User: The target is a Microbacterium FKBP-type peptidyl-prolyl cis-trans isomerase, possibly just one domain: MIGVTPTAAWGEEQEPVDGMPTVEIGEDGEPSITVPEGDAPTDVQLEVLKQGDGAIVEAGDNVLVQYTGVAWSDGSVFDSSWERGAPASFSTSGVVDGFRQALEGQAVGSQVVVVIPPEFGYGASEGHELQDETLVFVVDILATQHLAA

The starting design is a 90-residue minibinder: SKEELAEKLSENDKWNIVVLLLYLVQQGYNKEKVEKYIENFSPALQKLIRKILEEAGEDAEGFLEELYEVAKELAEKDEDLREVWDRFFN

A model of the two together, with the target as the first chain:
């Protein structure tokens, strides 16, 4: 039988930053995200919750992640790799700008929380259900593959 | 042969093999899941995966074991894949 180590970040926990969404880790590593009261930020806000020591994510990399996304407006989950039961793979070139900013430059093993205003999310995506939404993601960065230029 | 097919894979293809294995070990093997998962893979990679499916037939464990051996050999030759391998597979 083939076995797998749990797919969650392993970096060193960092002190929380006031004013950012707060995160509690569930049984299987799935985060529970609480959005603070008040207006959403107007720029991308990024906090490292756990600091990894692995390879640094570079632009254009394939990145293996676990993630949960909630809407700032009501805290509802709109997307979660945890609910699908396995990590997802993304190119940093193939995601919304705020999500790309959350990945590039981060060390593998890190967990980050990012707040993404619509301008850096789906704001330019006409008709998208999240077009007007500020997004909050908690992302566990599990691995990166550097691709040739 | 599977070896000849593996020699034609891009670096992105090799990553996708390791990620597919991780997915199947966590979510369980199902031939229909595999077919759906690989539909956007490169033609070369689809050919390799379908050959493994064909050889395994109804043997889910056989499919996973063969995919595991392919992924392990790829990880032996690639530092990025080896990090995934060492971290998550036991």
């Amino acid at each position: 039988m083939i076995g797998v180590t749990p797919t969650a970040a392993w970096g060193e926990e960092q002190e929380p930053v006031d004013g950012m969404p707060t995160v509690e880790i569930g049984e299987d590593g799935e985060p529970s995200i609480t959005v603070p009261e008040g207006d959403a930020p107007t720029d991308v806000q990024l906090e490292v919750l756990k600091q990894g020591d692995g390879a640094i994510v570079e632009a254009g990399d394939n990145v293996l992640v676990q993630y949960t996304g909630v809407a700032w407006s009501d805290g509802s989950v709109f997307d979660s790799s945890w609910e699908r039961g396995a990590p997802a793979s993304f190119s940093t070139s193939g995601v919304v700008d705020g999500f790309r900013q959350a990945l590039e430059g981060q060390a593998v093993g890190s967990q980050v929380v990012v707040v993404i205003p619509p301008e850096f999310g789906y704001g330019a995506s006409e008709g998208h259900e999240l077009q007007d939404e500020t997004l909050v993601f908690v992302v566990d960065i599990l691995a990166t593959q550097h691709l040739a230029a | 042969s599977k070896e000849e097919l593996a020699e034609k894979l891009s670096e992105n293809d090799k990553w996708n093999i390791v990620v597919l294995l991780l997915y199947l070990v966590q979510q369980g093997y199902n031939k229909e899941k595999v077919e759906k998962y690989i539909e956007n893979f490169s033609p070369a990679l689809q050919k390799l995966i379908r050959k493994i499916l064909e050889e395994a037939g109804e043997d889910a464990e056989g499919f996973l074991e063969e995919l595991y051996e392919v992924a392990k050999e790829l990880a032996e030759k690639d530092e990025d894949l080896r990090e995934v391998w060492d971290r998550f597979f036991n």

Where does it sit?

Expert: Mainly through helices 2 and 6 and its tail, the binder covers the target's strand residues N62 to L64, S89 and L142 to Q145, and target loops containing I2 to T7, W10, G85 to P87 and H146. All structures and changes in binding here are predictions, not measurements. Each round alters the incumbent, the best binder so far.

User: What does the substitution E83R do?

Expert: Binder E83, in helix 6, has no steady target contact. The predicted effect is neutral. Arginine only grazes target A55, probably too little to matter, and the starting design stays.

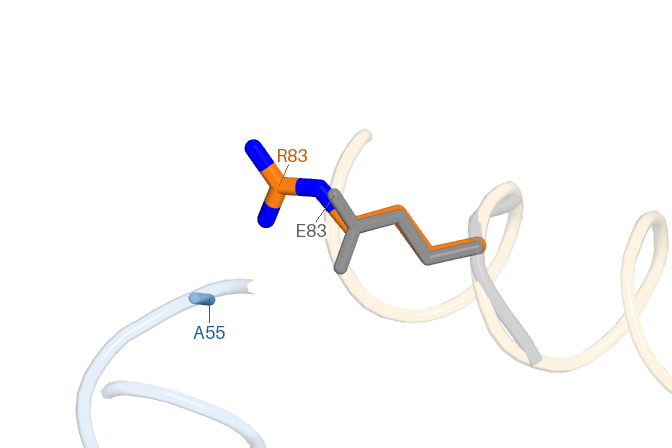
E83R near target A55, with the old side chain gray, the new one orange and target residues blue. Here and below, any dashes link polar atoms that lie close in one sampled model; a bond that most other predictions lack is treated as absent in the text.

User: And N12S?

Expert: Binder N12, in helix 2, hydrogen-bonds to target N62. The variant is expected to be a stronger binder and becomes the incumbent. Serine keeps that bond, perhaps with less crowding or less flexibility to surrender.

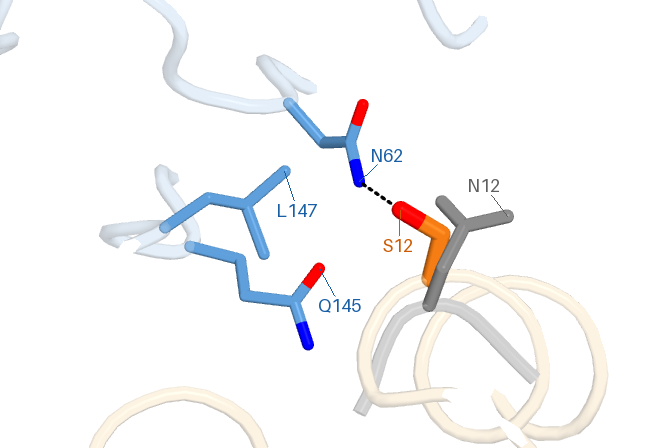
N12S with target N62, Q145 and L147.

User: What about E11K/F88H?

Expert: Binder E11 hydrogen-bonds through its backbone to target Q145. Binder F88, in helix 6, bonds backbone to backbone with target T5 and rests against T7, W10 and L142. The pair is predicted to destabilize the complex greatly and is rejected. Lysine adds a bond to the target's H146 backbone, while histidine bonds to the L142 backbone but loses T7 and W10. Lost hydrophobic packing may be responsible, though neither substitution is isolated.

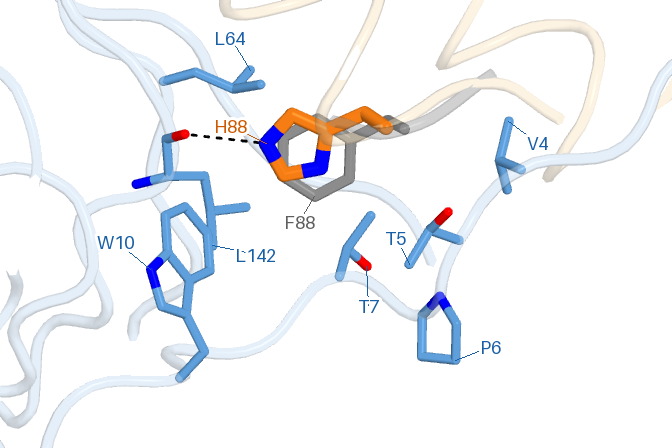
F88H with target T5, T7, W10 and L142.

User: How does S12I/N90V fare?

Expert: Binder S12 bonds to target N62, and the terminal N90 hydrogen-bonds to target G3 and T5. This variant is less likely to bind, by the model, so it is dropped. Isoleucine trades N62 for contact with target L147. Valine keeps the backbone pairing with G3 but loses T5. Neither side chain can hydrogen-bond, so either could contribute.

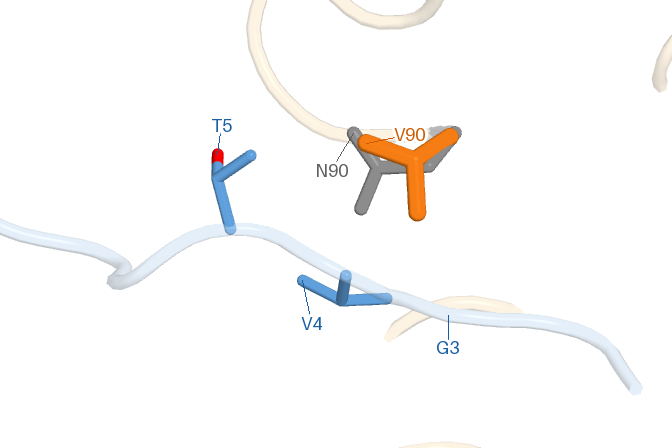
N90V with target G3, V4 and T5.

User: What happens with F89Q?

Expert: F89, in the binder's tail, lies against target V4. The predicted effect is strongly negative, and F89 stays. The binder adopts a different pose, with glutamine just brushing target Q145. The ring may help hold the tail against the target's N-terminal loop.

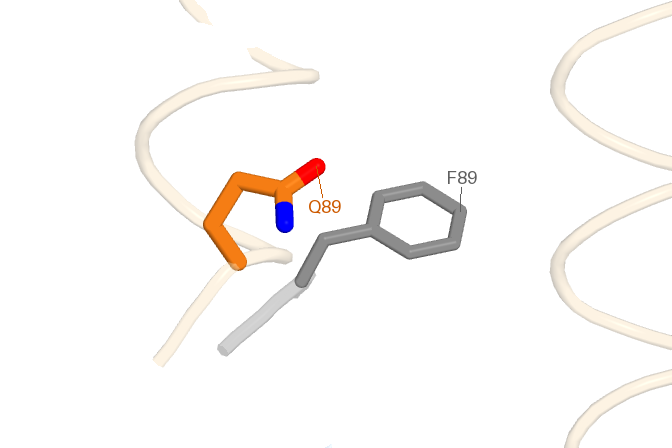
F89Q, with the old binder laid onto the new pose and no target residue close enough to draw.

User: And N90Q?

Expert: Binder N90 makes those bonds to target G3 and T5. Predicted binding is essentially unchanged, so the incumbent stands. Glutamine loses T5 but preserves the backbone pairing with G3, suggesting that the side-chain bonds are dispensable.

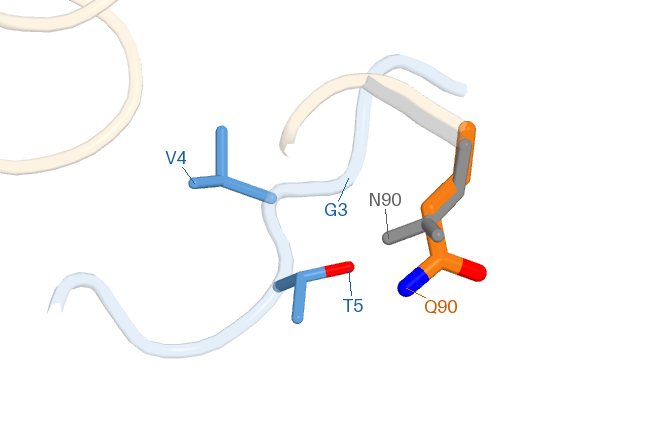
N90Q with target G3, V4 and T5.

User: What does W15I do?

Expert: Binder W15, in helix 2, spreads over target N62 to L64 and A143 to Q145, and hydrogen-bonds to target S89. The variant is expected to be a far weaker binder and is discarded. Isoleucine reaches only Q145, and binder S12 and Q26 lose their hydrogen bonds too. A small branched side chain apparently cannot replace the broad indole across these strands.

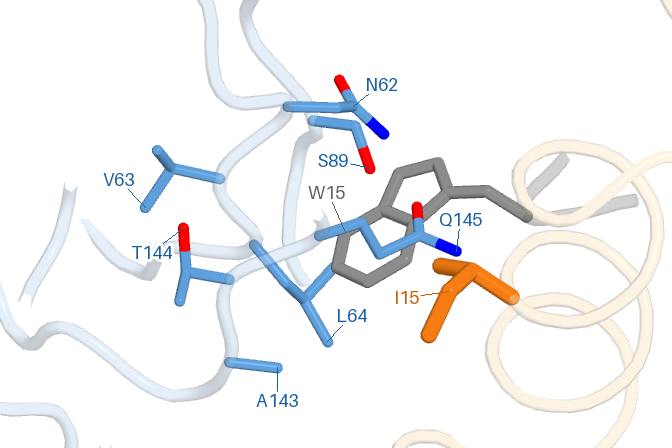
W15I with target N62 to L64, S89 and A143 to Q145.

User: How about E11R?

Expert: Binder E11 meets target Q145 through its backbone. The model finds binding about equally likely, so E11 remains. Arginine keeps that bond and adds one to the target's H146 backbone, possibly too exposed to water to help.

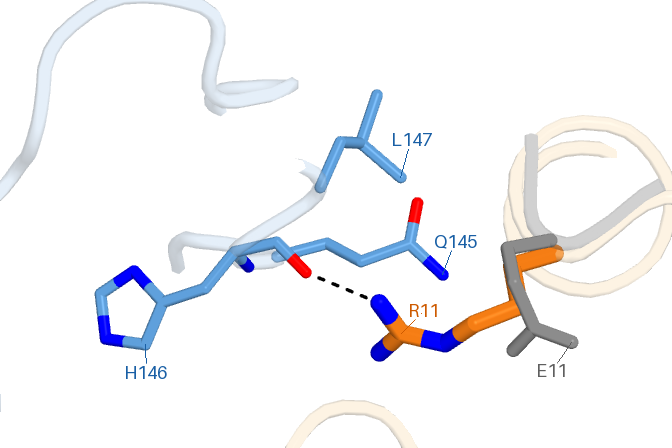
E11R with target Q145, H146 and L147.

User: And L64Y/R87S?

Expert: The binder's own L64, in helix 5, scarcely reaches target I2. Binder R87 lies against target W10 and bonds through its backbone to T5. The predicted effect is severely negative, and neither is kept. The model cannot place this variant reliably, so there are no trustworthy contacts to explain the loss or assign blame.

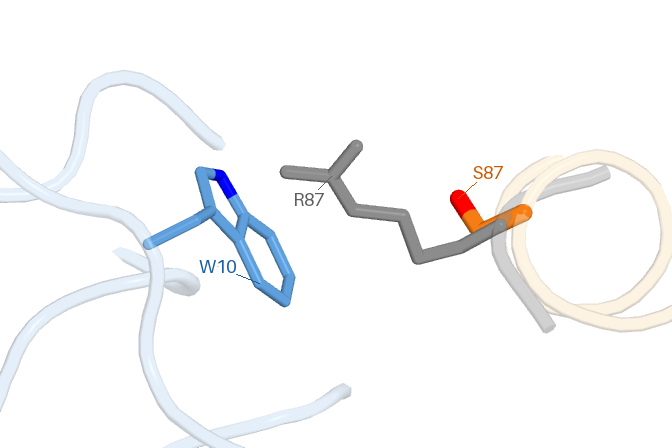
R87S near target W10, with the variant laid onto the earlier design's pose.

User: What comes of L22M?

Expert: Binder L22, in helix 2, nestles against target V4 and T7. The substitution is predicted to destabilize the complex sharply, so leucine stays. Methionine keeps T7 but exchanges V4 for target P87, while binder E11, S12 and W15 lose their hydrogen bonds. Leucine's branched shape may seat the whole helix better.

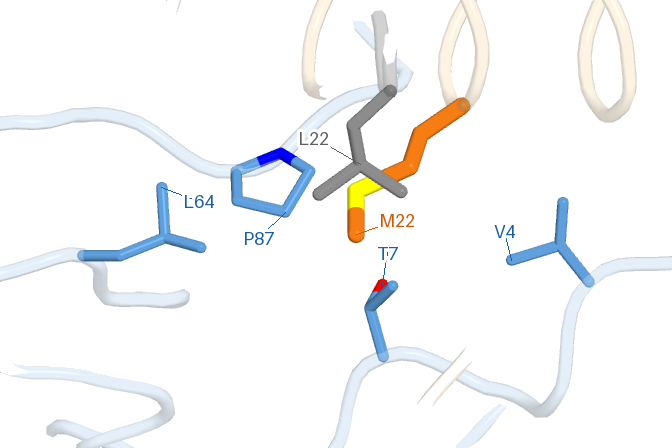
L22M with target V4, T7, L64 and P87.

User: What about W15F?

Expert: Binder W15 spans the target's strands and bonds to its S89. By the model, the variant is much less likely to bind, and it is rejected. Phenylalanine retains target N62, L64, A143 and Q145 but loses V63, T144 and the S89 bond. Together with W15I, this suggests a need for tryptophan's breadth, its ring NH, or both.

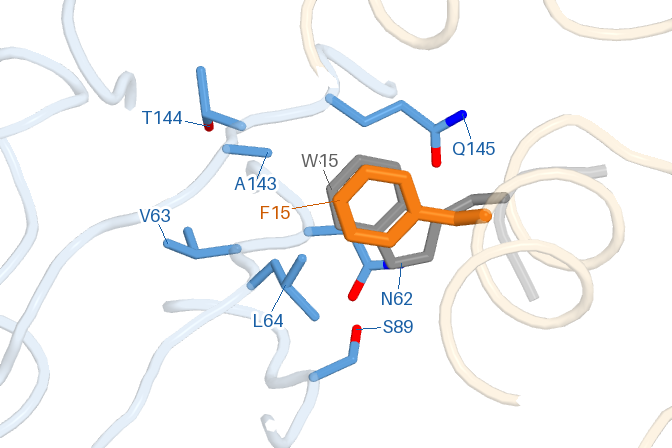
W15F with target N62 to L64, S89 and A143 to Q145.

User: And V19F/Y68Q?

Expert: Binder V19 touches target L64, and binder Y68, in helix 5, touches target I2. A much weaker binder is expected, so the incumbent holds. Both contacts survive and phenylalanine adds target S89, but binder W15 loses target N62 and V63, and S12 loses its bond. The new ring may crowd the tryptophan one helical turn away, although Y68Q could contribute.

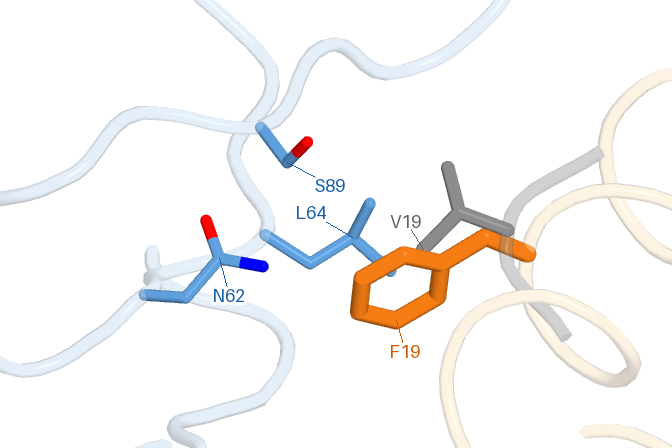
V19F with target N62, L64 and S89.

User: How does V25L/F88L fare?

Expert: Binder V25 sits against target I2 and V4, and binder F88 against target T7, W10 and L142. The predicted effect is large and negative, and the pair is dropped. L25 keeps valine's partners. L88 still bonds to target T5 but swaps the ring's contacts for target L64, and binder D80 loses target Q145 and H146. Losing the ring is a plausible cause, though V25L may share the blame.

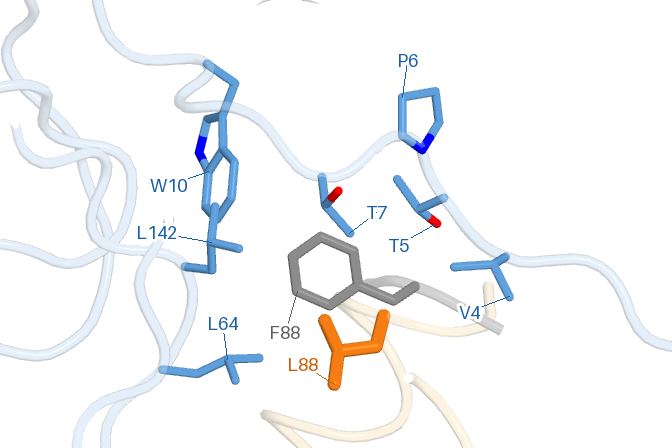
F88L with target T5, T7, W10, L64 and L142.

User: What does Q26M/N90Q do?

Expert: Binder Q26, in helix 2, touches target V4 and A86 and hydrogen-bonds to T7, while binder N90 holds target G3 and T5. The pair is predicted to stabilize the complex, and both substitutions join S12 in the new incumbent. Methionine gives up the hydrogen bond but fits among target V4, T7, A86 and P87, and Q90 contacts G3 and T5. Since N90Q alone is neutral, the gain probably comes from methionine filling this largely nonpolar patch.

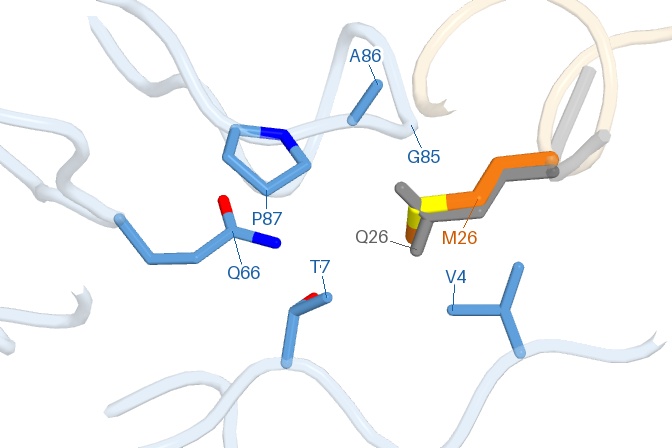
Q26M with target V4, T7, A86 and P87.

User: And Y68D?

Expert: Binder Y68 leans on target I2. Predicted binding hardly changes, and tyrosine stays. Aspartate makes no steady target contact, so the I2 contact seems expendable. That points toward V19F as the problem in the V19F/Y68Q round.

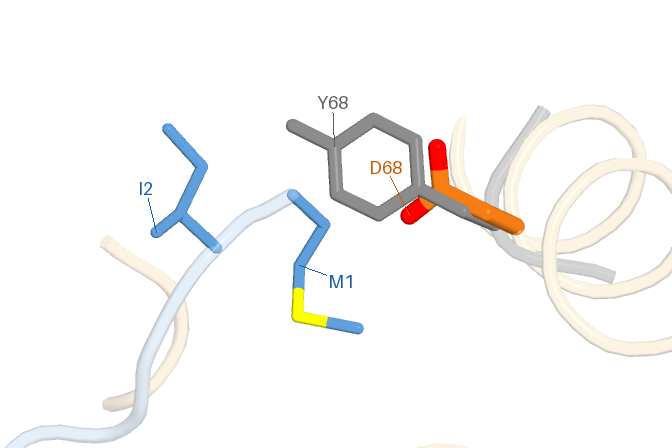
Y68D with target M1 and I2.

User: What about V19L?

Expert: In this incumbent, binder V19 touches target L64 and S89. The variant is less likely to bind, by the model, and is set aside. Leucine has the same partners, so those contacts do not explain the loss. Limited room would fit both this result and the one involving V19F.

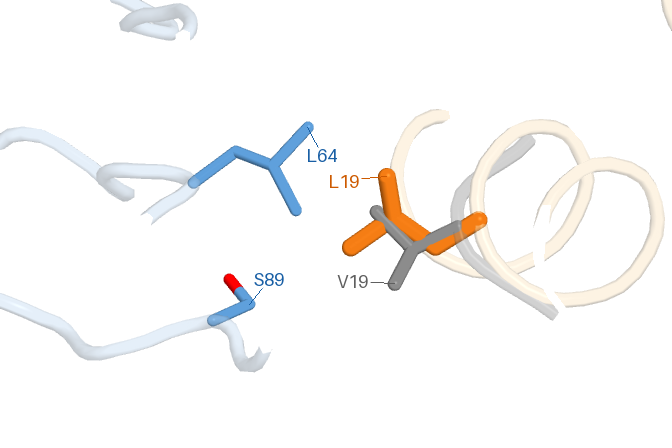
V19L with target L64 and S89.

User: How does V25L/A71L turn out?

Expert: Binder V25 touches target I2 and V4, whereas binder A71, in helix 5, has no steady target contact. The predicted effect is negative, so neither carries forward. L25 keeps I2 and V4, and L71 stays off the target, but binder V19, L22 and M26 lose target L64, P87 and V4, respectively. Extra bulk at either position may shift helix 2.

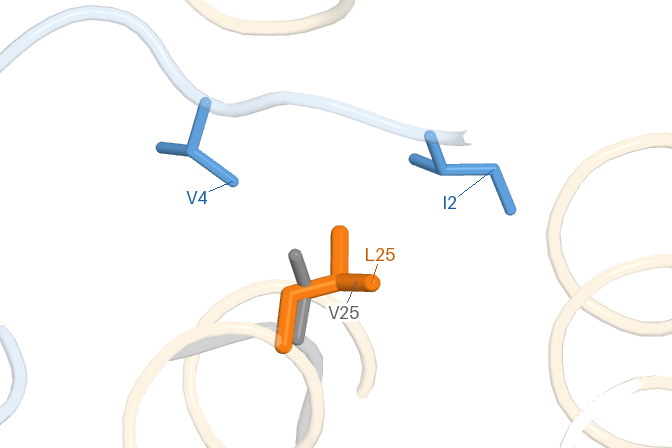
V25L with target I2 and V4.

User: And E11P?

Expert: Binder E11 has its backbone bond to target Q145. The variant is expected to bind about as well, leaving the incumbent in place. Proline keeps the bond, which fits an interaction that depends little on the side chain.

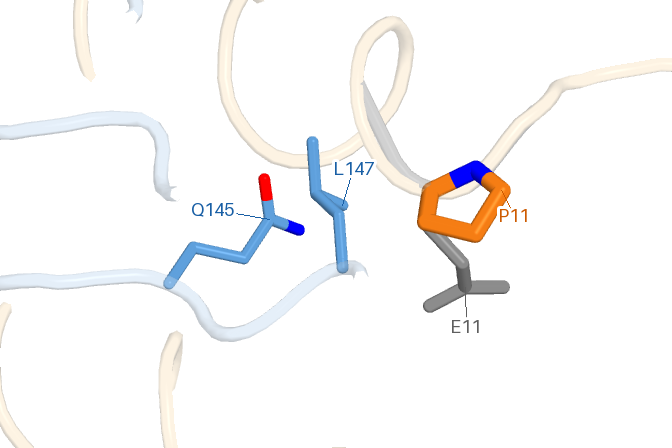
E11P with target Q145 and L147.

User: Which design is best overall?

Expert: N12S/Q26M/N90Q has a confidently modelled interface and is expected to be a stronger binder than the starting design: SKEELAEKLSESDKWNIVVLLLYLVMQGYNKEKVEKYIENFSPALQKLIRKILEEAGEDAEGFLEELYEVAKELAEKDEDLREVWDRFFQ

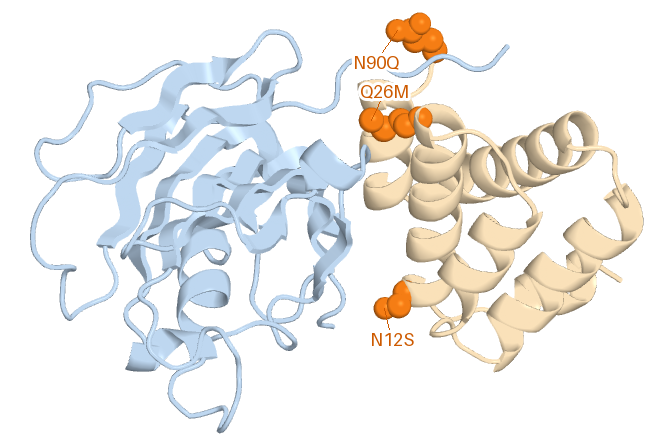
The final complex, with the target pale blue, the binder pale orange and side chains that differ from the start as orange spheres.

User: What does this target want from a binder?

Expert: The predictions favor a close fit along binder helix 2. That means tryptophan at 15 across the target's strands, leucine at 22 against target V4, and methionine at 26 reaching target A86 and P87. They favor a small hydrogen-bonding serine at 12 for target N62, and compact valine at 19 beside target L64.

At the binder's other end, they favor phenylalanine at 89 and backbone bonds from 88 and 90 to target T5 and G3. Keeping V25, R87 and F88 also looks prudent, though these change only in paired substitutions. Binder positions 11, 68, 83 and 90 tolerate the single substitutions tried.

The predictions argue against shrinking W15, enlarging V19, swapping L22 for methionine or making F89 polar. Extra contacts at the rim bring no predicted gain here, so preserving the central packing comes first.